A phenylalanine on a helix, with a tyrosine and several aliphatic side chains nearby, marked the binding site on an XRE-family helix-turn-helix transcriptional regulator from Halarsenatibacter silvermanii. The binder was an antibody Fv.

Target sequence: MYYYYQKNRLDNLIKHRVERGLTQQDMADYLGMGRSTYQRKEYGENQFLLNESIILMLFFGEPFMDLFGDLFESFARMEVDKNS

Starting design: VH: QVQLVESGGGVVQPGRSLRLSCAASGFRFKIYIMHWVRQAPGKGLEWVAIIDHFGKEKYYADSVKGRFTISRDNSKNTLHLQMNSLRAEDTAIYYCAREEILTWTLEPSHALDVWGQGTTVTVSS VL: QSVLTQPPSVSEAPRQRVTISCSGSSSNIGSNGVNWYQQFPGKAPKLLIYYNNQRASGVSDRFSGSKSGTSASLAISGLQSEDEAYYYCAAWDSSTNSVVFGGGTKLTVL

A model of the two together, with the target as the first chain:
Amino acid sequence: MYYYYQKNRLDNLIKHRVERGLTQQDMADYLGMGRSTYQRKEYGENQFLLNESIILMLFFGEPFMDLFGDLFESFARMEVDKNS
Amino acid sequence: QVQLVESGGGVVQPGRSLRLSCAASGFRFKIYIMHWVRQAPGKGLEWVAIIDHFGKEKYYADSVKGRFTISRDNSKNTLHLQMNSLRAEDTAIYYCAREEILTWTLEPSHALDVWGQGTTVTVSS
Amino acid sequence: QSVLTQPPSVSEAPRQRVTISCSGSSSNIGSNGVNWYQQFPGKAPKLLIYYNNQRASGVSDRFSGSKSGTSASLAISGLQSEDEAYYYCAAWDSSTNSVVFGGGTKLTVL
Repeated sequence: MYYYYQKNRLDNLIKHRVERGLTQQDMADYLGMGRSTYQRKEYGENQFLLNESIILMLFFGEPFMDLFGDLFESFARMEVDKNS
Repeated sequence: QVQLVESGGGVVQPGRSLRLSCAASGFRFKIYIMHWVRQAPGKGLEWVAIIDHFGKEKYYADSVKGRFTISRDNSKNTLHLQMNSLRAEDTAIYYCAREEILTWTLEPSHALDVWGQGTTVTVSS
Repeated sequence: QSVLTQPPSVSEAPRQRVTISCSGSSSNIGSNGVNWYQQFPGKAPKLLIYYNNQRASGVSDRFSGSKSGTSASLAISGLQSEDEAYYYCAAWDSSTNSVVFGGGTKLTVL
């Protein structure tokens, strides 16, 4: 892990959470995990499980791309770097 | 301490309106789905309405559709029930109730784990 | 007329076991979890069992729930006088997008 391509924070997820006045602790409580575990996933340091992602889609009432589109953006950025 | 306290009940004539309120304390109100349930004198429980976390989805019992509106104010930790065109059959104790969060399944529980003490609505001539 | 059917009353001697039945349809009990509530006169209901067989926090292991097809059952073992109350089953009904309750069962401890 000596070359660490900066993992994308889930800025869309953060935006939806903050707009609704929710703390990371609130989200952690809703998902049944610790706050630091949630924080690492929200910051892109760890990945959400598929089940957790679906729960978040249902909770916010938002499509996958509206919450997790930053992951797609990270993939597109990695493809550009490979070609250059 | 987790608590729900209803208010706004009273005696009104048919065709009039009332607005019920439910004050939540001791828990993070905004992450819970909320319900209204009523109980007519000497009768069983009758579900009235449900509202999701942010008020995007609302469902009502057929007996109250078009007359009642459920709403919530997450900044004030309050749930509301606007009751219009009241009828004698709406006479009941009205309970505010919190839906339990299940972290181990995708299915909503629709299980009401916290109830208020209720507020009485009487509709009579 | 309740959507879910419960017996109006049941009775049994102290320390014995009683079951309370709840009969519904494919759109409610058949497709969704069943919840059970206890209500003493003049008090708000209390959740006992959720998602068919899960006990709510603080509920004695003398209470248990089960579901088979479109029917559910609440069992109470080691009956005590303080178990005298009304008991309601409930479930989501997917055809009507509503919660449906049983009519309630009065439990008497003889």

Every complex here was modeled, and every outcome predicted rather than measured. Numbering runs sequentially along each chain, following no antibody scheme; binder residues carry their chain name, heavy or light, and the rest are the target's. At the start, the three heavy CDR loops made the contacts. Each variant was built on the running best, initially the starting design.

The first variant combined heavy K56F and heavy T103I. The lysine, in CDR-H2, had formed a salt bridge with target E62 near the like-charged R20; the threonine, in CDR-H3, had rested against L31 and G32. Against the running best, predicted binding was far weaker. The model could not place the binder reliably. Losing the salt bridge may have mattered, but neither mutation was tested alone.

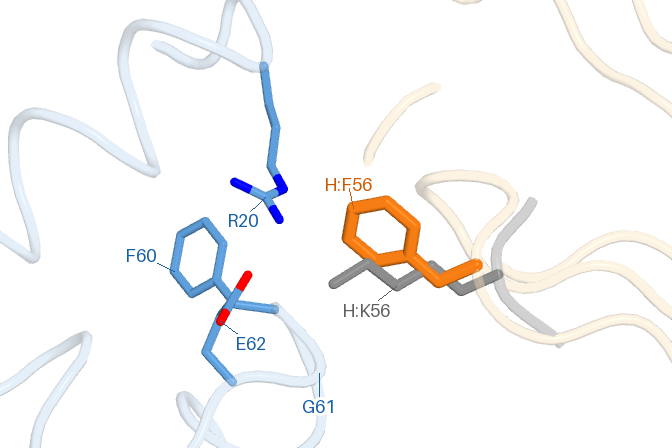
Heavy K56F near target R20 and E62, with the old side chain gray, the new one orange and target residues blue. Throughout, dashed lines are the polar contacts of just the one model drawn; the text counts only contacts that most of the models share.

Heavy I31V shortened a CDR-H1 residue that lay against target Y30 and F59. This variant was predicted to bind much more weakly than the running best. No dependable pose emerged, suggesting that valine, one carbon smaller, fell short of this aromatic surface.

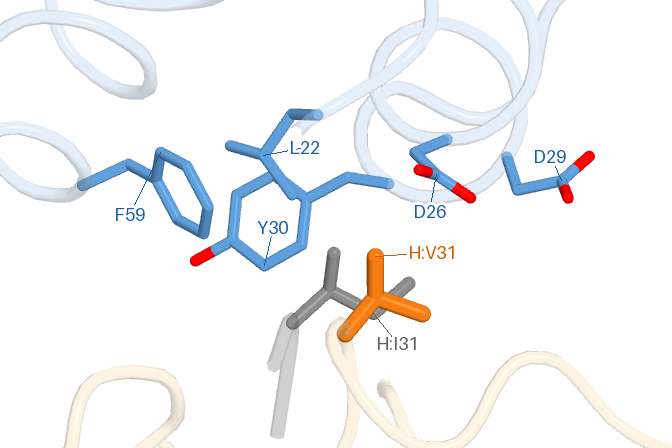
Heavy I31V beside target D26, Y30 and F59.

Heavy H53N came with heavy L106M. The CDR-H2 histidine had hydrogen-bonded to target Y30 and touched both Y30 and F59; the CDR-H3 leucine had met N51, I54 and I55. Computed binding strength was far lower than for the running best. The binder's placement became uncertain, and either mutation, or both, could have been responsible.

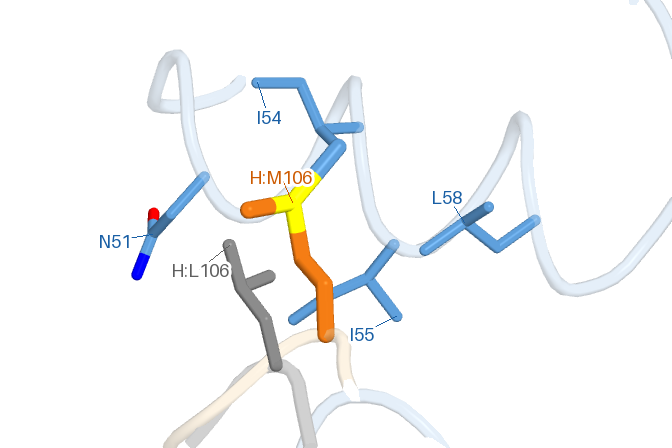
Heavy L106M among target N51, I54, I55 and L58.

Heavy I101F put an aromatic ring in CDR-H3, where isoleucine had touched only target Y30. The predicted effect on binding was favorable, and this became the running best. Phenylalanine kept the Y30 contact and added D29, probably because its broad face covered more of that helix.

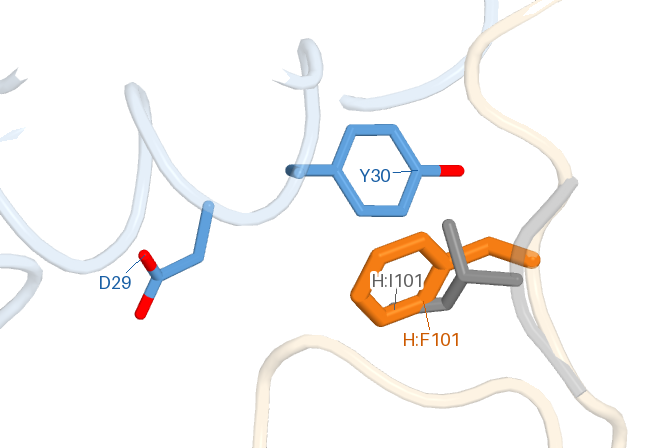
Heavy I101F beside target D29 and Y30.

Heavy L106I moved the branch point of the side chain resting on target N51, I54 and I55. With it, the modeled association improved, and the mutation was carried forward. Isoleucine touched the same three residues, so the contacts did not explain the gain.

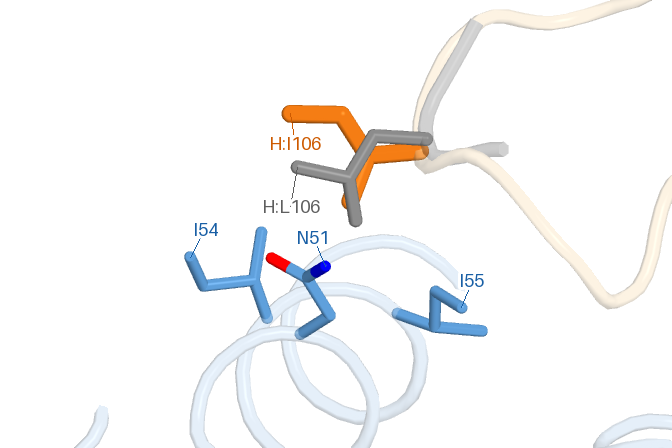
Heavy L106I with target N51, I54 and I55.

Heavy F54Y added a hydroxyl to a CDR-H2 ring nestled among target R20, L22, F59 and F60. Compared with the running best, binding was predicted to be far weaker. Tyrosine retained only R20 and F59. Burying a hydroxyl without a partner is costly, which may have displaced the ring.

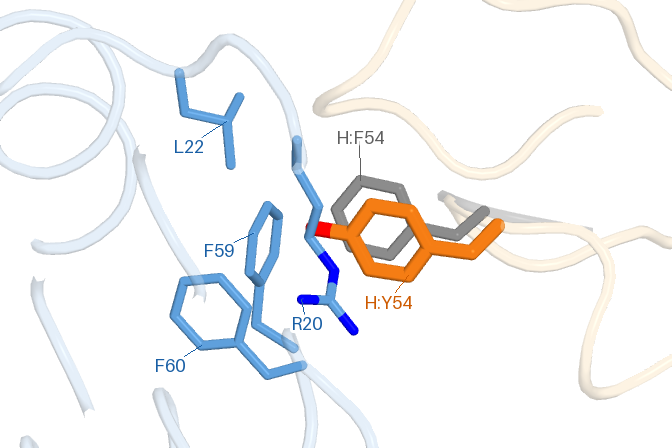
Heavy F54Y among target R20, L22, F59 and F60.

Heavy P108F replaced a CDR-H3 proline that had no consistent contact with the target. The variant was predicted to bind more tightly than the running best and took its place. The new ring reached target L58, while heavy I106 lost touch with I55. The added hydrophobic contact plausibly outweighed that loss.

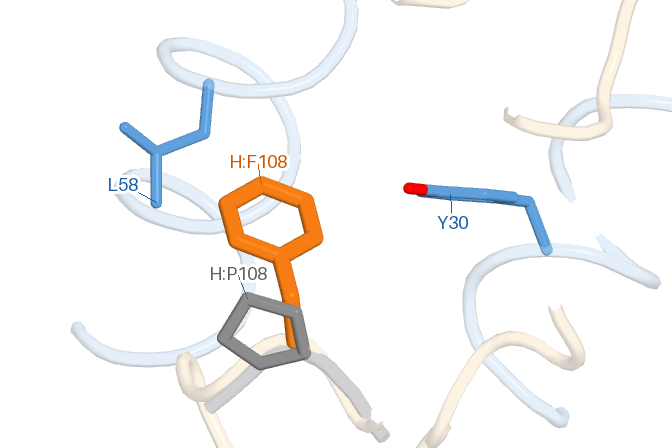
Heavy P108F near target Y30 and L58.

Heavy W104Q exchanged a CDR-H3 tryptophan that only grazed target N51. Predicted binding strength fell far below that of the running best. Glutamine hydrogen-bonded to the backbone of target L31, but heavy T103 left G32, and heavy K30 lost a hydrogen bond to the R20 backbone. The tryptophan may have supported the loop's shape, a job that needs little target contact.

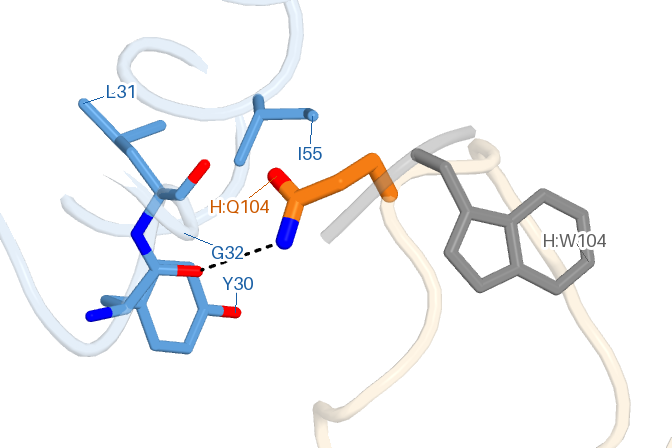
Heavy W104Q near target Y30, L31, G32 and I55.

Heavy I31Y introduced a large ring where isoleucine, by then, touched only target F59. The computed effect was strongly unfavorable for binding. The model settled on no reliable arrangement, perhaps because tyrosine was too bulky for a space that valine had underfilled.

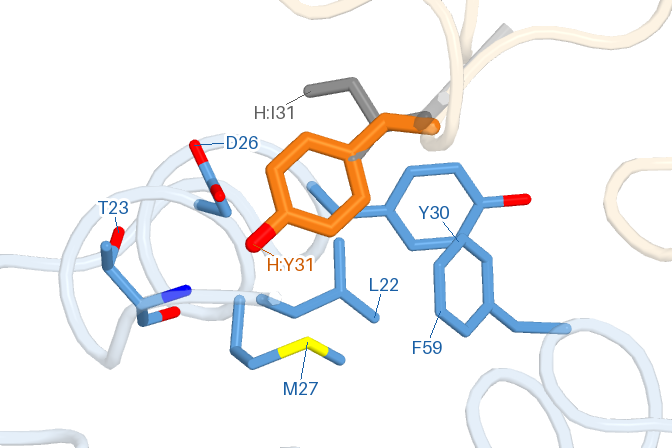
Heavy I31Y laid onto the earlier design's pose, near target D26, Y30 and F59.

Heavy F54Y was tried again, now alongside heavy F108, with the original ring still contacting target R20, L22, F59 and F60. The modeled association deteriorated sharply. Tyrosine again kept only R20 and F59, and heavy K30 lost its bond to the R20 backbone. The hydroxyl seemed poorly accommodated in either background.

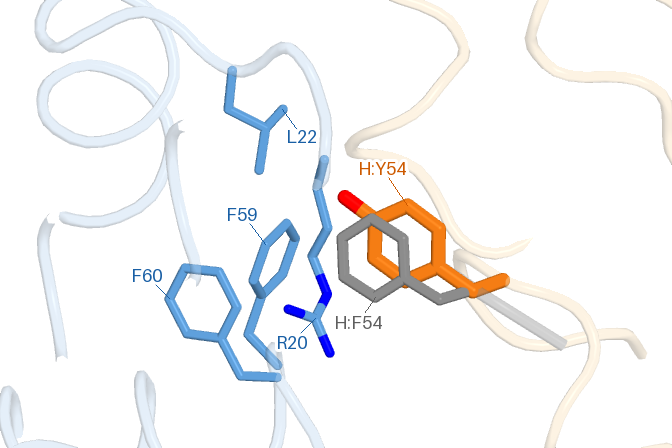
Heavy F54Y beside target R20, L22, F59 and F60.

Heavy F54V replaced the same ring, with the same neighbors, by a small branched side chain. Against the running best, predicted binding was much weaker. No trustworthy pose remained. Hydrophobicity alone apparently did not suffice without the ring's size and shape.

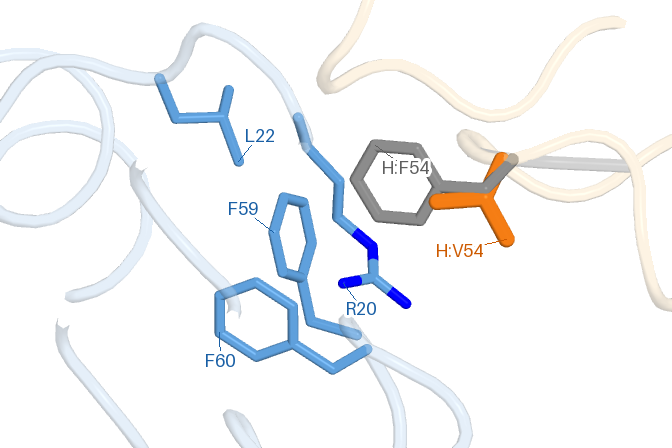
Heavy F54V laid onto the earlier design's pose, among target R20, L22, F59 and F60.

Heavy F101P substituted proline for the ring covering target D29 and Y30. This variant was expected to bind far more weakly than the running best. Its contacts could not be assigned with confidence. Proline removed the aromatic surface and may also have distorted the loop backbone.

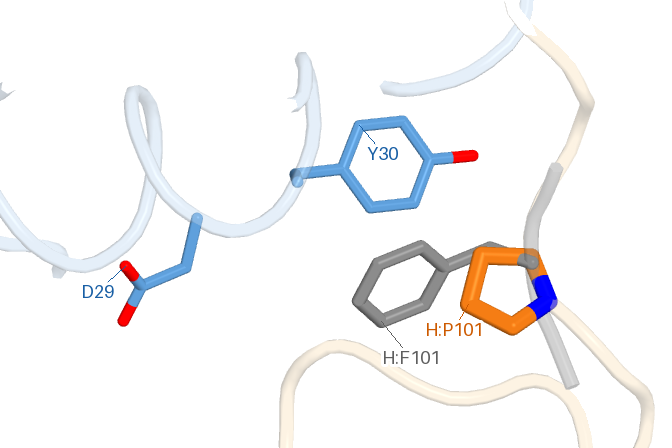
Heavy F101P beside target D29 and Y30.

Heavy F108Y added a hydroxyl to the ring lying on target L58. Computed binding strength was much lower than for the running best. Tyrosine made no lasting target contact, and heavy R28 stopped packing against D26. A polar tip probably suited this nonpolar spot poorly.

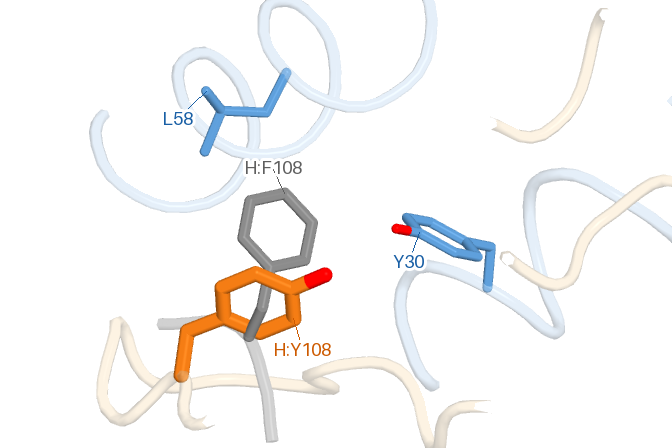
Heavy F108Y near target Y30 and L58.

Heavy R28N changed a CDR-H1 arginine that lay against target D26 and formed a salt bridge with it. The predicted effect on binding was unfavorable. Asparagine hydrogen-bonded to D26, and heavy K56 gained packing against G61, but these apparently did not replace the charge pair.

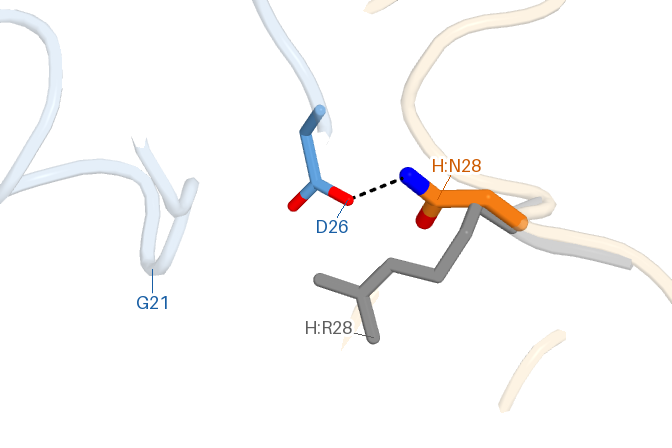
Heavy R28N near target G21 and D26.

Heavy F101V put a small aliphatic residue in place of the ring on target D29 and Y30. With this mutation, the modeled association deteriorated. Valine touched only Y30; heavy I106 regained I55, while heavy K30 lost its R20 backbone bond. This supported the idea that reaching D29 was useful.

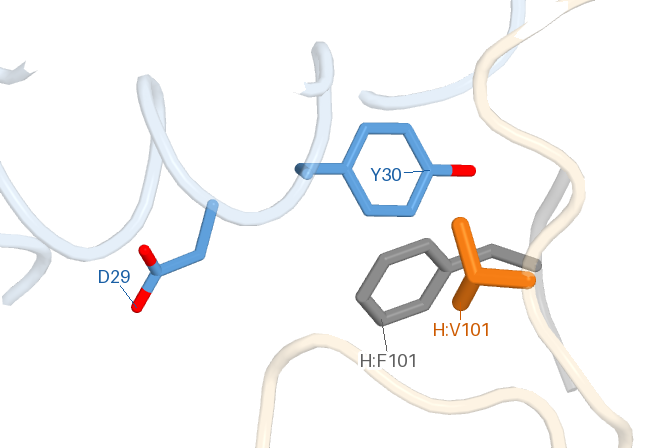
Heavy F101V beside target D29 and Y30.

Heavy H53V removed the histidine that hydrogen-bonded to target Y30 and leaned on Y30 and F59. Relative to the running best, predicted binding was far weaker. The model found no convincing placement. Valine offered neither a flat ring nor a side-chain hydrogen bond, and either loss could have mattered.

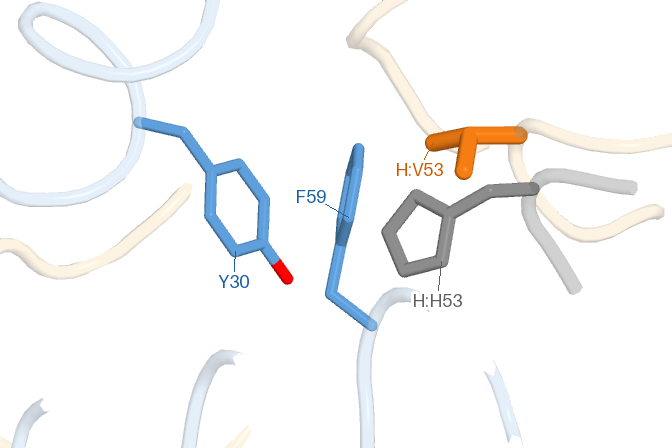
Heavy H53V with target Y30 and F59.

Heavy K30D reversed the charge of a CDR-H1 lysine that hydrogen-bonded to the backbone of target R20 and G21 and lay along L22. The variant was predicted to bind much more weakly than the running best. Its pose was unresolved. Aspartate likely lacked both the reach and the donor group that backbone carbonyls require.

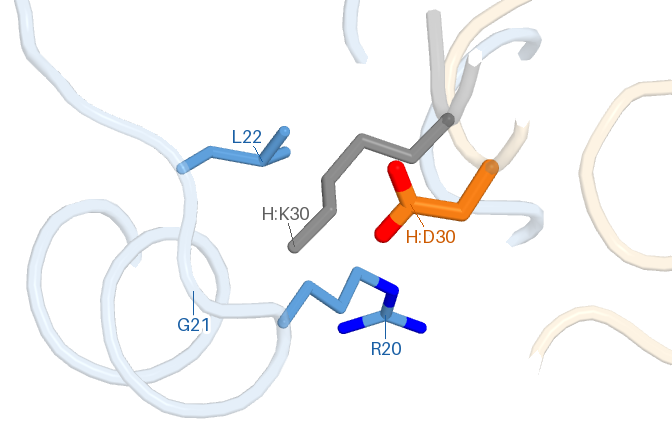
Heavy K30D near target R20, G21 and L22.

Heavy I31L was paired with heavy K56R. The isoleucine had touched target F59; the lysine, close to R20, had bonded to the G61 backbone and formed a salt bridge with E62. Predicted binding strength was higher than for the running best, and both mutations were kept. Leucine touched D26 as well as F59. Arginine, still near R20, traded the lysine's bonds for hydrogen bonds to the F59 and F60 backbone. Heavy R28 gained a bond to the G21 backbone, while heavy H53 lost its packing against Y30 and heavy F54 lost L22 and F60. Leucine's shape or arginine's multiple donors may have helped, but their contributions could not be separated.

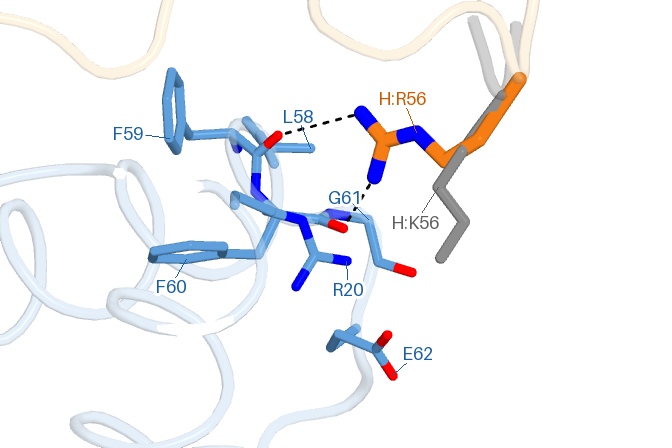
Heavy K56R near target R20, F59, F60, G61 and E62.

That variant was the overall best, carrying heavy I31L, K56R, I101F, L106I and P108F with an unchanged light chain. Its interface was confidently modeled, and its predicted binding was far better than the starting design's.

Final design: VH: QVQLVESGGGVVQPGRSLRLSCAASGFRFKLYIMHWVRQAPGKGLEWVAIIDHFGREKYYADSVKGRFTISRDNSKNTLHLQMNSLRAEDTAIYYCAREEFLTWTIEFSHALDVWGQGTTVTVSS VL: QSVLTQPPSVSEAPRQRVTISCSGSSSNIGSNGVNWYQQFPGKAPKLLIYYNNQRASGVSDRFSGSKSGTSASLAISGLQSEDEAYYYCAAWDSSTNSVVFGGGTKLTVL

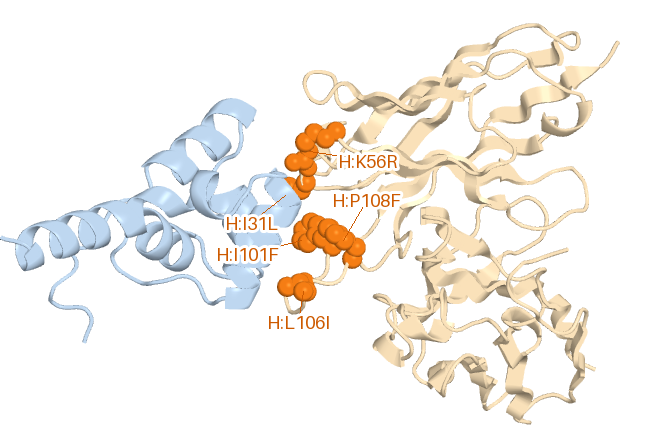
The whole final complex, with the target pale blue, the binder pale orange and side chains differing from the start as orange spheres.

Overall, the predictions favored closely fitted rings and aliphatic side chains around target Y30 and F59: histidine at heavy 53 to hydrogen-bond with Y30, and phenylalanine at heavy 54 against R20 and F59, at heavy 101 over D29 and Y30, and at heavy 108 on L58. They favored isoleucine at heavy 106 against N51 and I54, leucine or isoleucine at heavy 31, and keeping tryptophan at heavy 104. Around this patch they preferred long, positive side chains: arginine at heavy 28 to pair with D26, and lysine at heavy 30 and arginine at heavy 56 to bond with the target backbone, the latter tested only alongside heavy L31.

The changes to avoid, by these predictions, were hydroxyls on the rings at heavy 54 and 108, valine at heavy 31, 53, 54 or 101, tyrosine at heavy 31, proline at heavy 101, and short neutral or acidic replacements such as heavy N28 and heavy D30.